User: The target is a PASTA domain-containing protein from Micromonosporaceae: MTTTKAAAAPAKVVVPNGVGLDYQSAQDLWRAAGLHVAPATDATGAHRLPLVDANWVVVSQDLKAGTKVAADSFITATVKKYSDS

The starting binder is a nanobody: QVQLQESGGGLEQPGGSLRLSCATSGVGFRTLLDGWYRQAPGKQRELVATFYKGGTTDYADFVEGRFTISRDNAKNTVYLQMNGLRPEDTAVYYCHAKIIDLETRELESYWGQGTQVTVSS

Modelled complex:
Amino acid sequence: MTTTKAAAAPAKVVVPNGVGLDYQSAQDLWRAAGLHVAPATDATGAHRLPLVDANWVVVSQDLKAGTKVAADSFITATVKKYSDS
Amino acid sequence: QVQLQESGGGLEQPGGSLRLSCATSGVGFRTLLDGWYRQAPGKQRELVATFYKGGTTDYADFVEGRFTISRDNAKNTVYLQMNGLRPEDTAVYYCHAKIIDLETRELESYWGQGTQVTVSS
């Protein structure tokens, strides 16, 4: 005898505000909320890759904080190094 | 090693207020979100409010503006200010946190033992 549990309905999740956090903390936060994190954009336009995420700070995000979106939506940060002016 | 310690429940009259507190203690972790669930007898546990790192908040619809979640980061404590209490708010209120272990990078949920809130006419 096999019992099949009903699948959970798709959930909406709130988008947390990651602006001002170091990029590692922001990614952890967005994943904890149920989002996927897309590759970041370099705010300076230099197309650098964040190798040590804690050295970068989030300057903007492409999903508005406080809104609800489908679970597993992708969020993209725009980031810069703390050493950038 | 992570522990959640709740306080502030009790008995109130309709229209009254209570403030719940939940302190998170331990080392080597970072709280990513915390907040409150409640469970009345014979009902499923339901989300009341969430506070996300960075300050974003989320409330269940039944809160209707009556409760306010806040956080004191220095004390690593989340609060639920409950105003305009109604008999239907009677439940055990549980603190919840999603916490990342800084060493293992594992994300885990932790729950308090619950605090009783009773609102009687």

Where do they meet?

Advisor: The site centres on a helical stretch of the target, Gln24 to Ala33, and extends to strand residues Val14 and Lys68 and loop residues Pro16, Asn17 and Leu21. All three nanobody CDRs touch it. Numbering is sequential along each chain, with no antibody scheme. Every structure and binding effect here is computed, not measured. Each step is compared with the parent sequence, meaning the best design so far.

User: Does L33A leave binding intact?

Advisor: No, it is predicted to impair binding severely. In CDR1, Leu33 rests against target Ala32, and the variant has no reliable pose. Alanine may be too short to maintain that contact or support the loop.

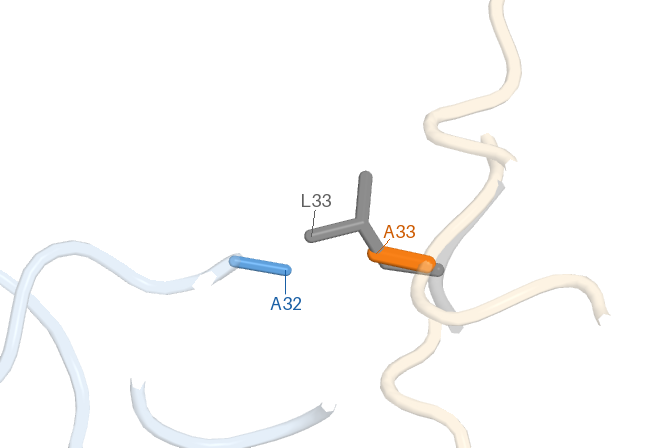
L33A overlaid on the parent pose near Ala32, with the old side chain gray, the new one orange and target residues blue. Throughout, dashed lines are the polar contacts of just the one model drawn; some don't hold up in repeat predictions, and the text doesn't count them.

User: Could I100S boost predicted affinity?

Advisor: No, predicted binding falls sharply. Ile100 in CDR3 packs against target Asp28. Serine offers a hydroxyl but much less surface, and here the complex cannot be placed with confidence.

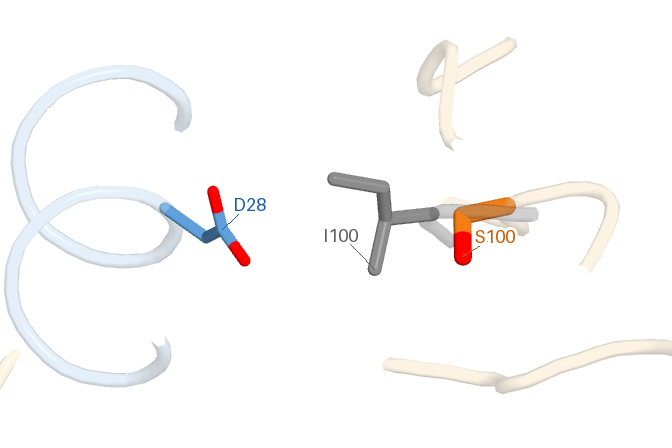
I100S overlaid on the parent pose near target Asp28.

User: What would you anticipate from T56I/L107K?

Advisor: A steep predicted decline, with no dependable pose. Thr56 in CDR2 touches target Pro16 and hydrogen-bonds to the Asn17 backbone, while Leu107 in CDR3 covers target Ala32. The pair removes a hydroxyl and puts charge at a nonpolar contact, so either could be responsible.

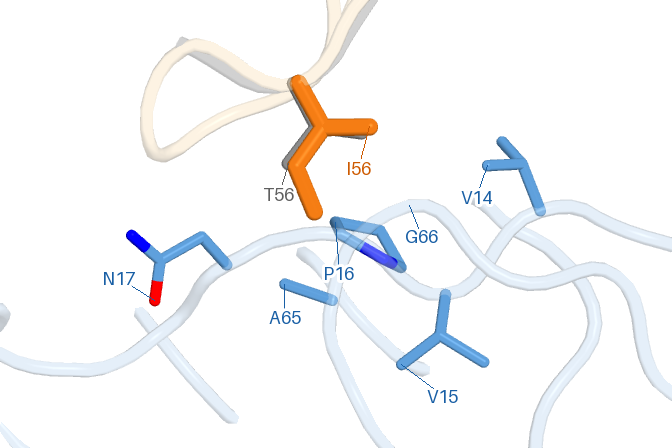
T56I overlaid on the parent pose near target Pro16 and Asn17.

User: True or false: T56S would cost the binder some binding.

Advisor: True, and the predicted loss is large. Serine keeps the hydroxyl, yet no convincing complex emerges. Threonine's methyl may matter for packing on target Pro16 or orienting the bond to Asn17.

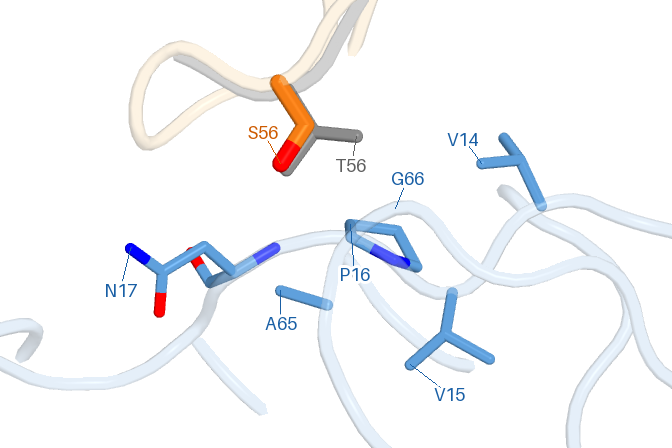
T56S overlaid on the parent pose near target Pro16 and Asn17.

User: Is L32I predicted to bind more weakly or more strongly than the parent sequence?

Advisor: Much more weakly, by prediction. Leu32 in CDR1 sits against target Asp28, Leu29 and Ala32. Isoleucine is equally large but branches nearer the backbone, and its lack of a reliable pose suggests that shape matters here.

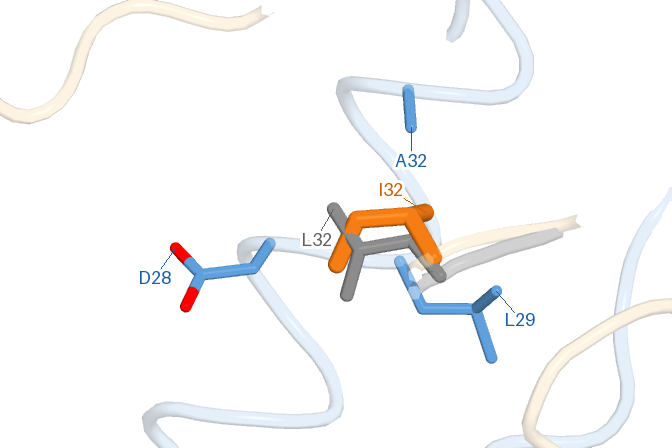
L32I overlaid on the parent pose near target Asp28, Leu29 and Ala32.

User: Does binding survive T56P?

Advisor: No, it is predicted to suffer badly, and the pose becomes uncertain. Proline has no hydroxyl to offer the target's Asn17 backbone, and its ring may distort CDR2 beside Pro16.

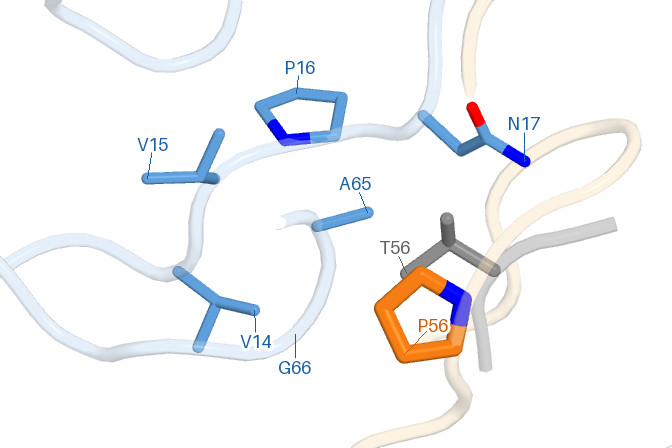
T56P near target Val14, Pro16 and Asn17.

User: Could D34M/I100S strengthen modelled binding?

Advisor: Yes, the predicted gain is large, and this becomes the parent sequence. Ser100 still packs against target Asp28 and adds a hydrogen bond to it. Binder Arg30 gains packing on target Ser25, and binder Arg105 gains a salt bridge to Asp53, though it also nears the like-charged Arg31.

Since I100S alone fares poorly, D34M makes the difference in this pairing. Neither Asp34 nor Met34 in CDR1 steadily touches the target, so the effect may be indirect, perhaps through loop support. D34M is not tested alone.

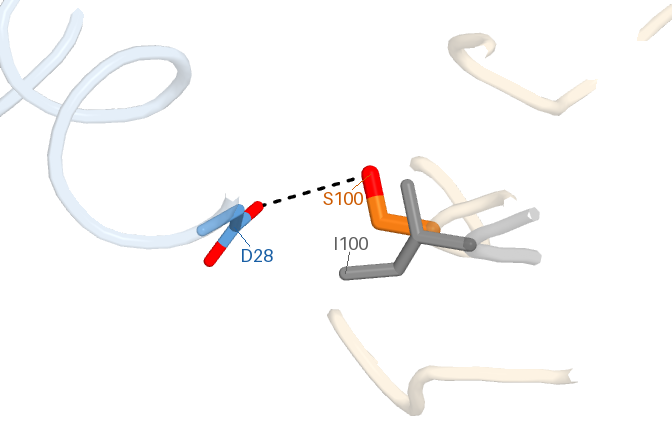
I100S beside target Asp28.

User: What outcome would you expect from L32V/R105G?

Advisor: A large predicted decline, leaving no trustworthy pose. Valine shortens binder residue 32 where it meets the helix. Glycine removes the CDR3 arginine that touches target Gln24 and pairs with Asp28 and Asp53. Their effects cannot be separated here.

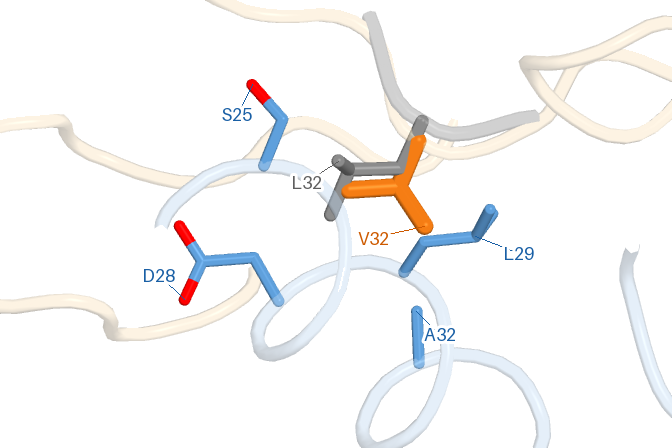
L32V overlaid on the parent pose near target Asp28, Leu29 and Ala32.

User: True or false: D58N gives up some binding.

Advisor: False; predicted binding is about level, and the parent sequence stays. Asp58 in CDR2 touches target Val14 and forms a salt bridge with Lys68. The similarly sized asparagine keeps only the Val14 contact, suggesting that the bridge contributes little.

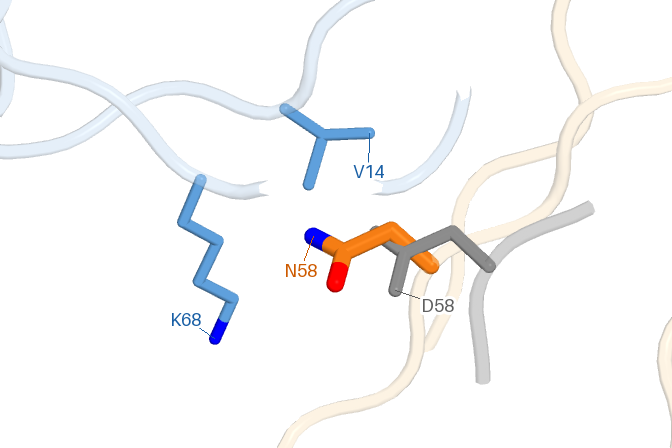
D58N near target Val14 and Lys68.

User: Is Y52F/D58E expected to be weaker or stronger than the parent sequence?

Advisor: Far weaker, by prediction, with no settled pose. Tyr52 in CDR2 lies across target Val14, Pro16, Leu29 and Ala33. Phenylalanine drops its hydroxyl, while glutamate lengthens the binder's acid beside Lys68. Both changes look mild, and neither can be singled out.

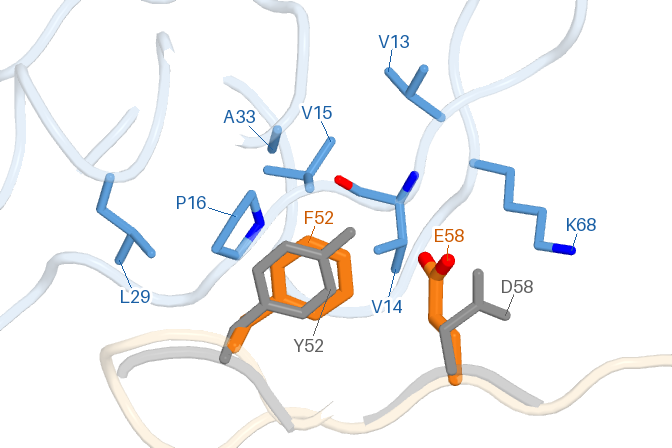
Y52F/D58E overlaid on the parent pose near target Val14, Pro16, Leu29, Ala33 and Lys68.

User: Does R30P preserve binding?

Advisor: No, modelled binding drops steeply. Arg30 in CDR1 packs against and hydrogen-bonds to target Ser25, whereas proline makes no lasting contact. The pose shifts, and binder Lys98 loses its bond to the target's Ala32 backbone while Leu107 leaves Arg31. Either the lost Ser25 contact or a stiffer loop could explain this.

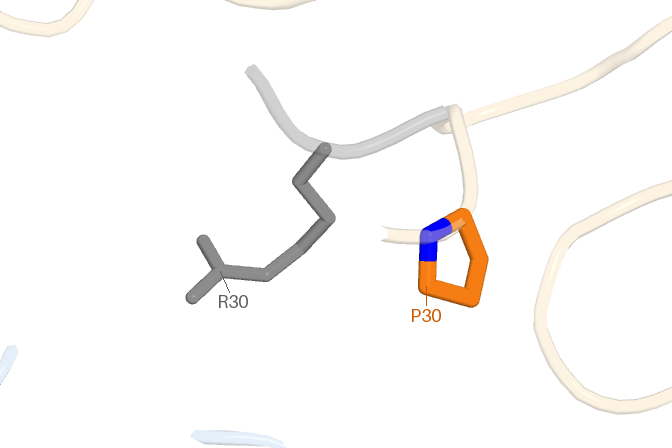
R30P with the old binder overlaid on the new pose, where no target residue is close enough to draw.

User: Could D58W/L102H raise computed affinity?

Advisor: No, it is predicted to lower it greatly, and no reliable complex forms. Tryptophan may crowd target Val14 and Lys68, where aspartate fits. Leu102 in CDR3 only grazes target Gln24, but histidine there could also contribute.

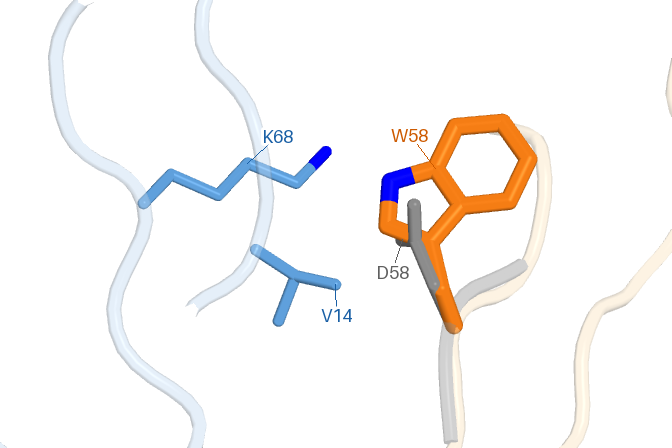
D58W overlaid on the parent pose near target Val14 and Lys68.

User: What would you anticipate from L107E?

Advisor: A major predicted decline. Leu107 packs against target Arg31 and Ala32. Glutamate could in principle pair with that arginine, but the pose becomes unreliable, suggesting that this spot needs nonpolar cover.

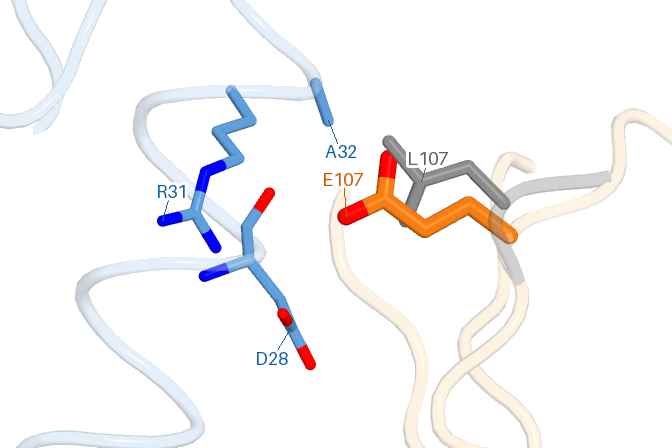
L107E overlaid on the parent pose near target Asp28, Arg31 and Ala32.

User: True or false: L32P would cost some binding.

Advisor: True, predicted binding is weaker. Pro32 still touches target Asp28, Leu29 and Ala32, and binder Arg30 and Thr56 even gain contacts with Gln24 and Val14, respectively. The contacts do not explain the decline.

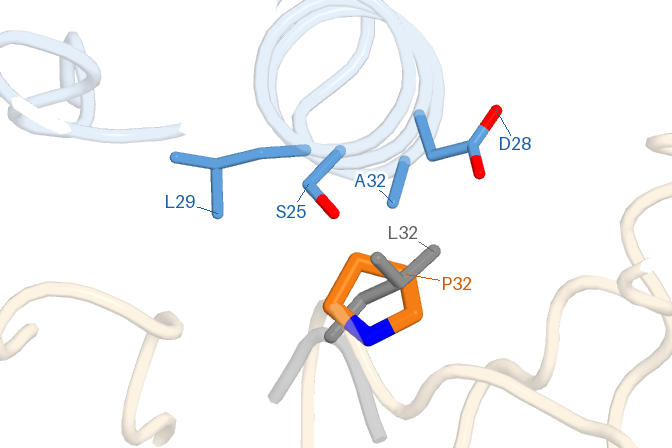
L32P near target Asp28, Leu29 and Ala32.

User: Is R105L expected to bind more weakly or more strongly?

Advisor: Much more weakly, as modelled, with no credible pose. Leucine would remove the like-charge approach to target Arg31, but it cannot form salt bridges with Asp28 and Asp53. Those attractions appear to outweigh the repulsion.

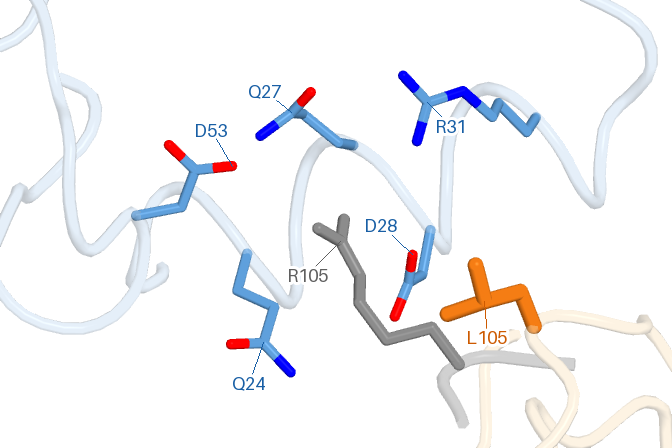
R105L overlaid on the parent pose near target Asp28, Arg31 and Asp53.

User: Does R30L/R105M leave binding intact?

Advisor: No, it is predicted to impair it heavily, and the pose is uncertain. Leucine cannot replace Arg30's hydrogen bond to target Ser25, and methionine, though long, has no charge for Asp28 and Asp53. Either loss could account for it.

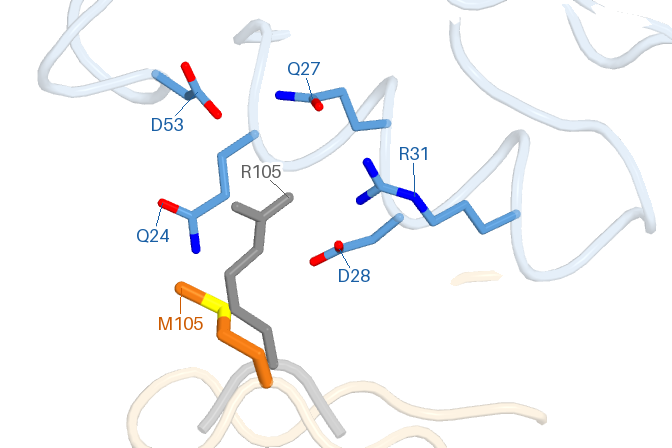
R105M overlaid on the parent pose near target Asp28, Arg31 and Asp53.

User: Could K53L boost predicted affinity?

Advisor: Yes, predicted binding improves, and the substitution joins the parent sequence. Lys53 in CDR2 lies against target Leu21 and Leu29. Leucine keeps both contacts without bringing a charge, which plausibly suits this greasy patch. Binder Arg105 also gains a hydrogen bond to the target's Gln24 backbone.

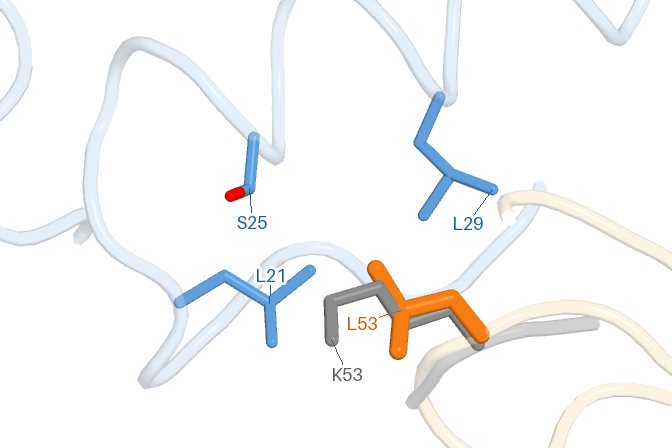
K53L near target Leu21, Ser25 and Leu29.

User: What would you expect from S100K?

Advisor: A predicted decline. Lysine trades serine's hydrogen bond to target Asp28 for a salt bridge, but binder Arg105 loses its packing and hydrogen bond with Gln24, and Leu32 loses target Leu29. A long, charged neighbour may displace Arg105, which already engages Asp28.

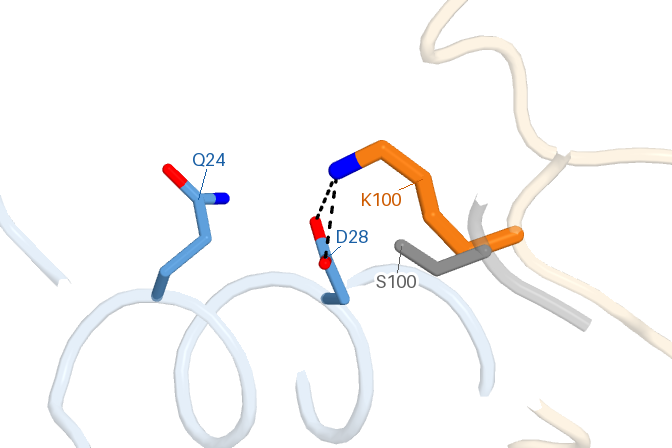
S100K near target Gln24 and Asp28.

User: True or false: L32Y/G54H sacrifices binding.

Advisor: True, and by a wide predicted margin, with no dependable pose. Tyrosine may be too large for Leu32's place against the target helix. Histidine adds bulk in CDR2 where Gly54 just brushes target Asn17, so the cause is unresolved.

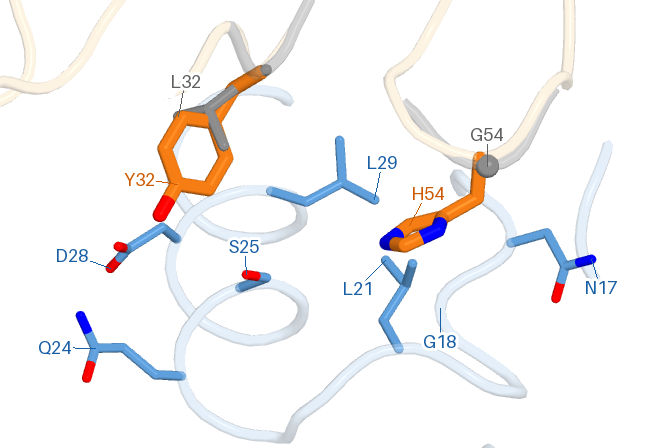
L32Y/G54H overlaid on the parent pose near target Asn17, Leu21, Asp28 and Leu29.

User: Which design comes out best overall?

Advisor: The one carrying D34M/K53L/I100S, which has a confidently modelled interface and is predicted to bind far better than the start: QVQLQESGGGLEQPGGSLRLSCATSGVGFRTLLMGWYRQAPGKQRELVATFYLGGTTDYADFVEGRFTISRDNAKNTVYLQMNGLRPEDTAVYYCHAKISDLETRELESYWGQGTQVTVSS

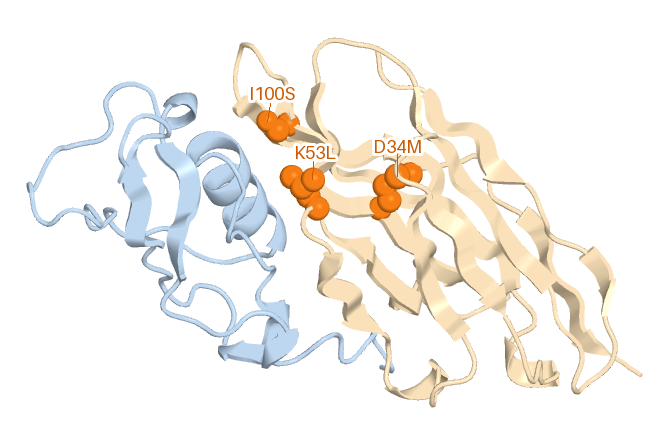
The final complex, with the target pale blue, the binder pale orange and side chains that differ from the start as orange spheres.

User: What does this target want from a binder?

Advisor: The predictions favor well-fitted nonpolar packing from binder Leu32, Leu53 and Leu107 against target Leu21, Leu29 and Ala32, with Tyr52 spanning the helix and Val14 and Pro16. They also favor Arg105 reaching target Asp28 and Asp53, and Ser100 bonding to Asp28, provided Met34 accompanies it. Binder Arg30, Thr56 and Lys98 supply hydrogen bonds to target Ser25 and the Asn17 and Ala32 backbones, although Lys98 is never varied. Position 58 accepts aspartate or asparagine.

They disfavor reshaping Leu32 or Thr56, shrinking Leu33, putting proline at 30, removing the charge at 105, or adding charge at 100 or 107. Even an extra salt bridge can lower predicted binding when neighbouring contacts are lost.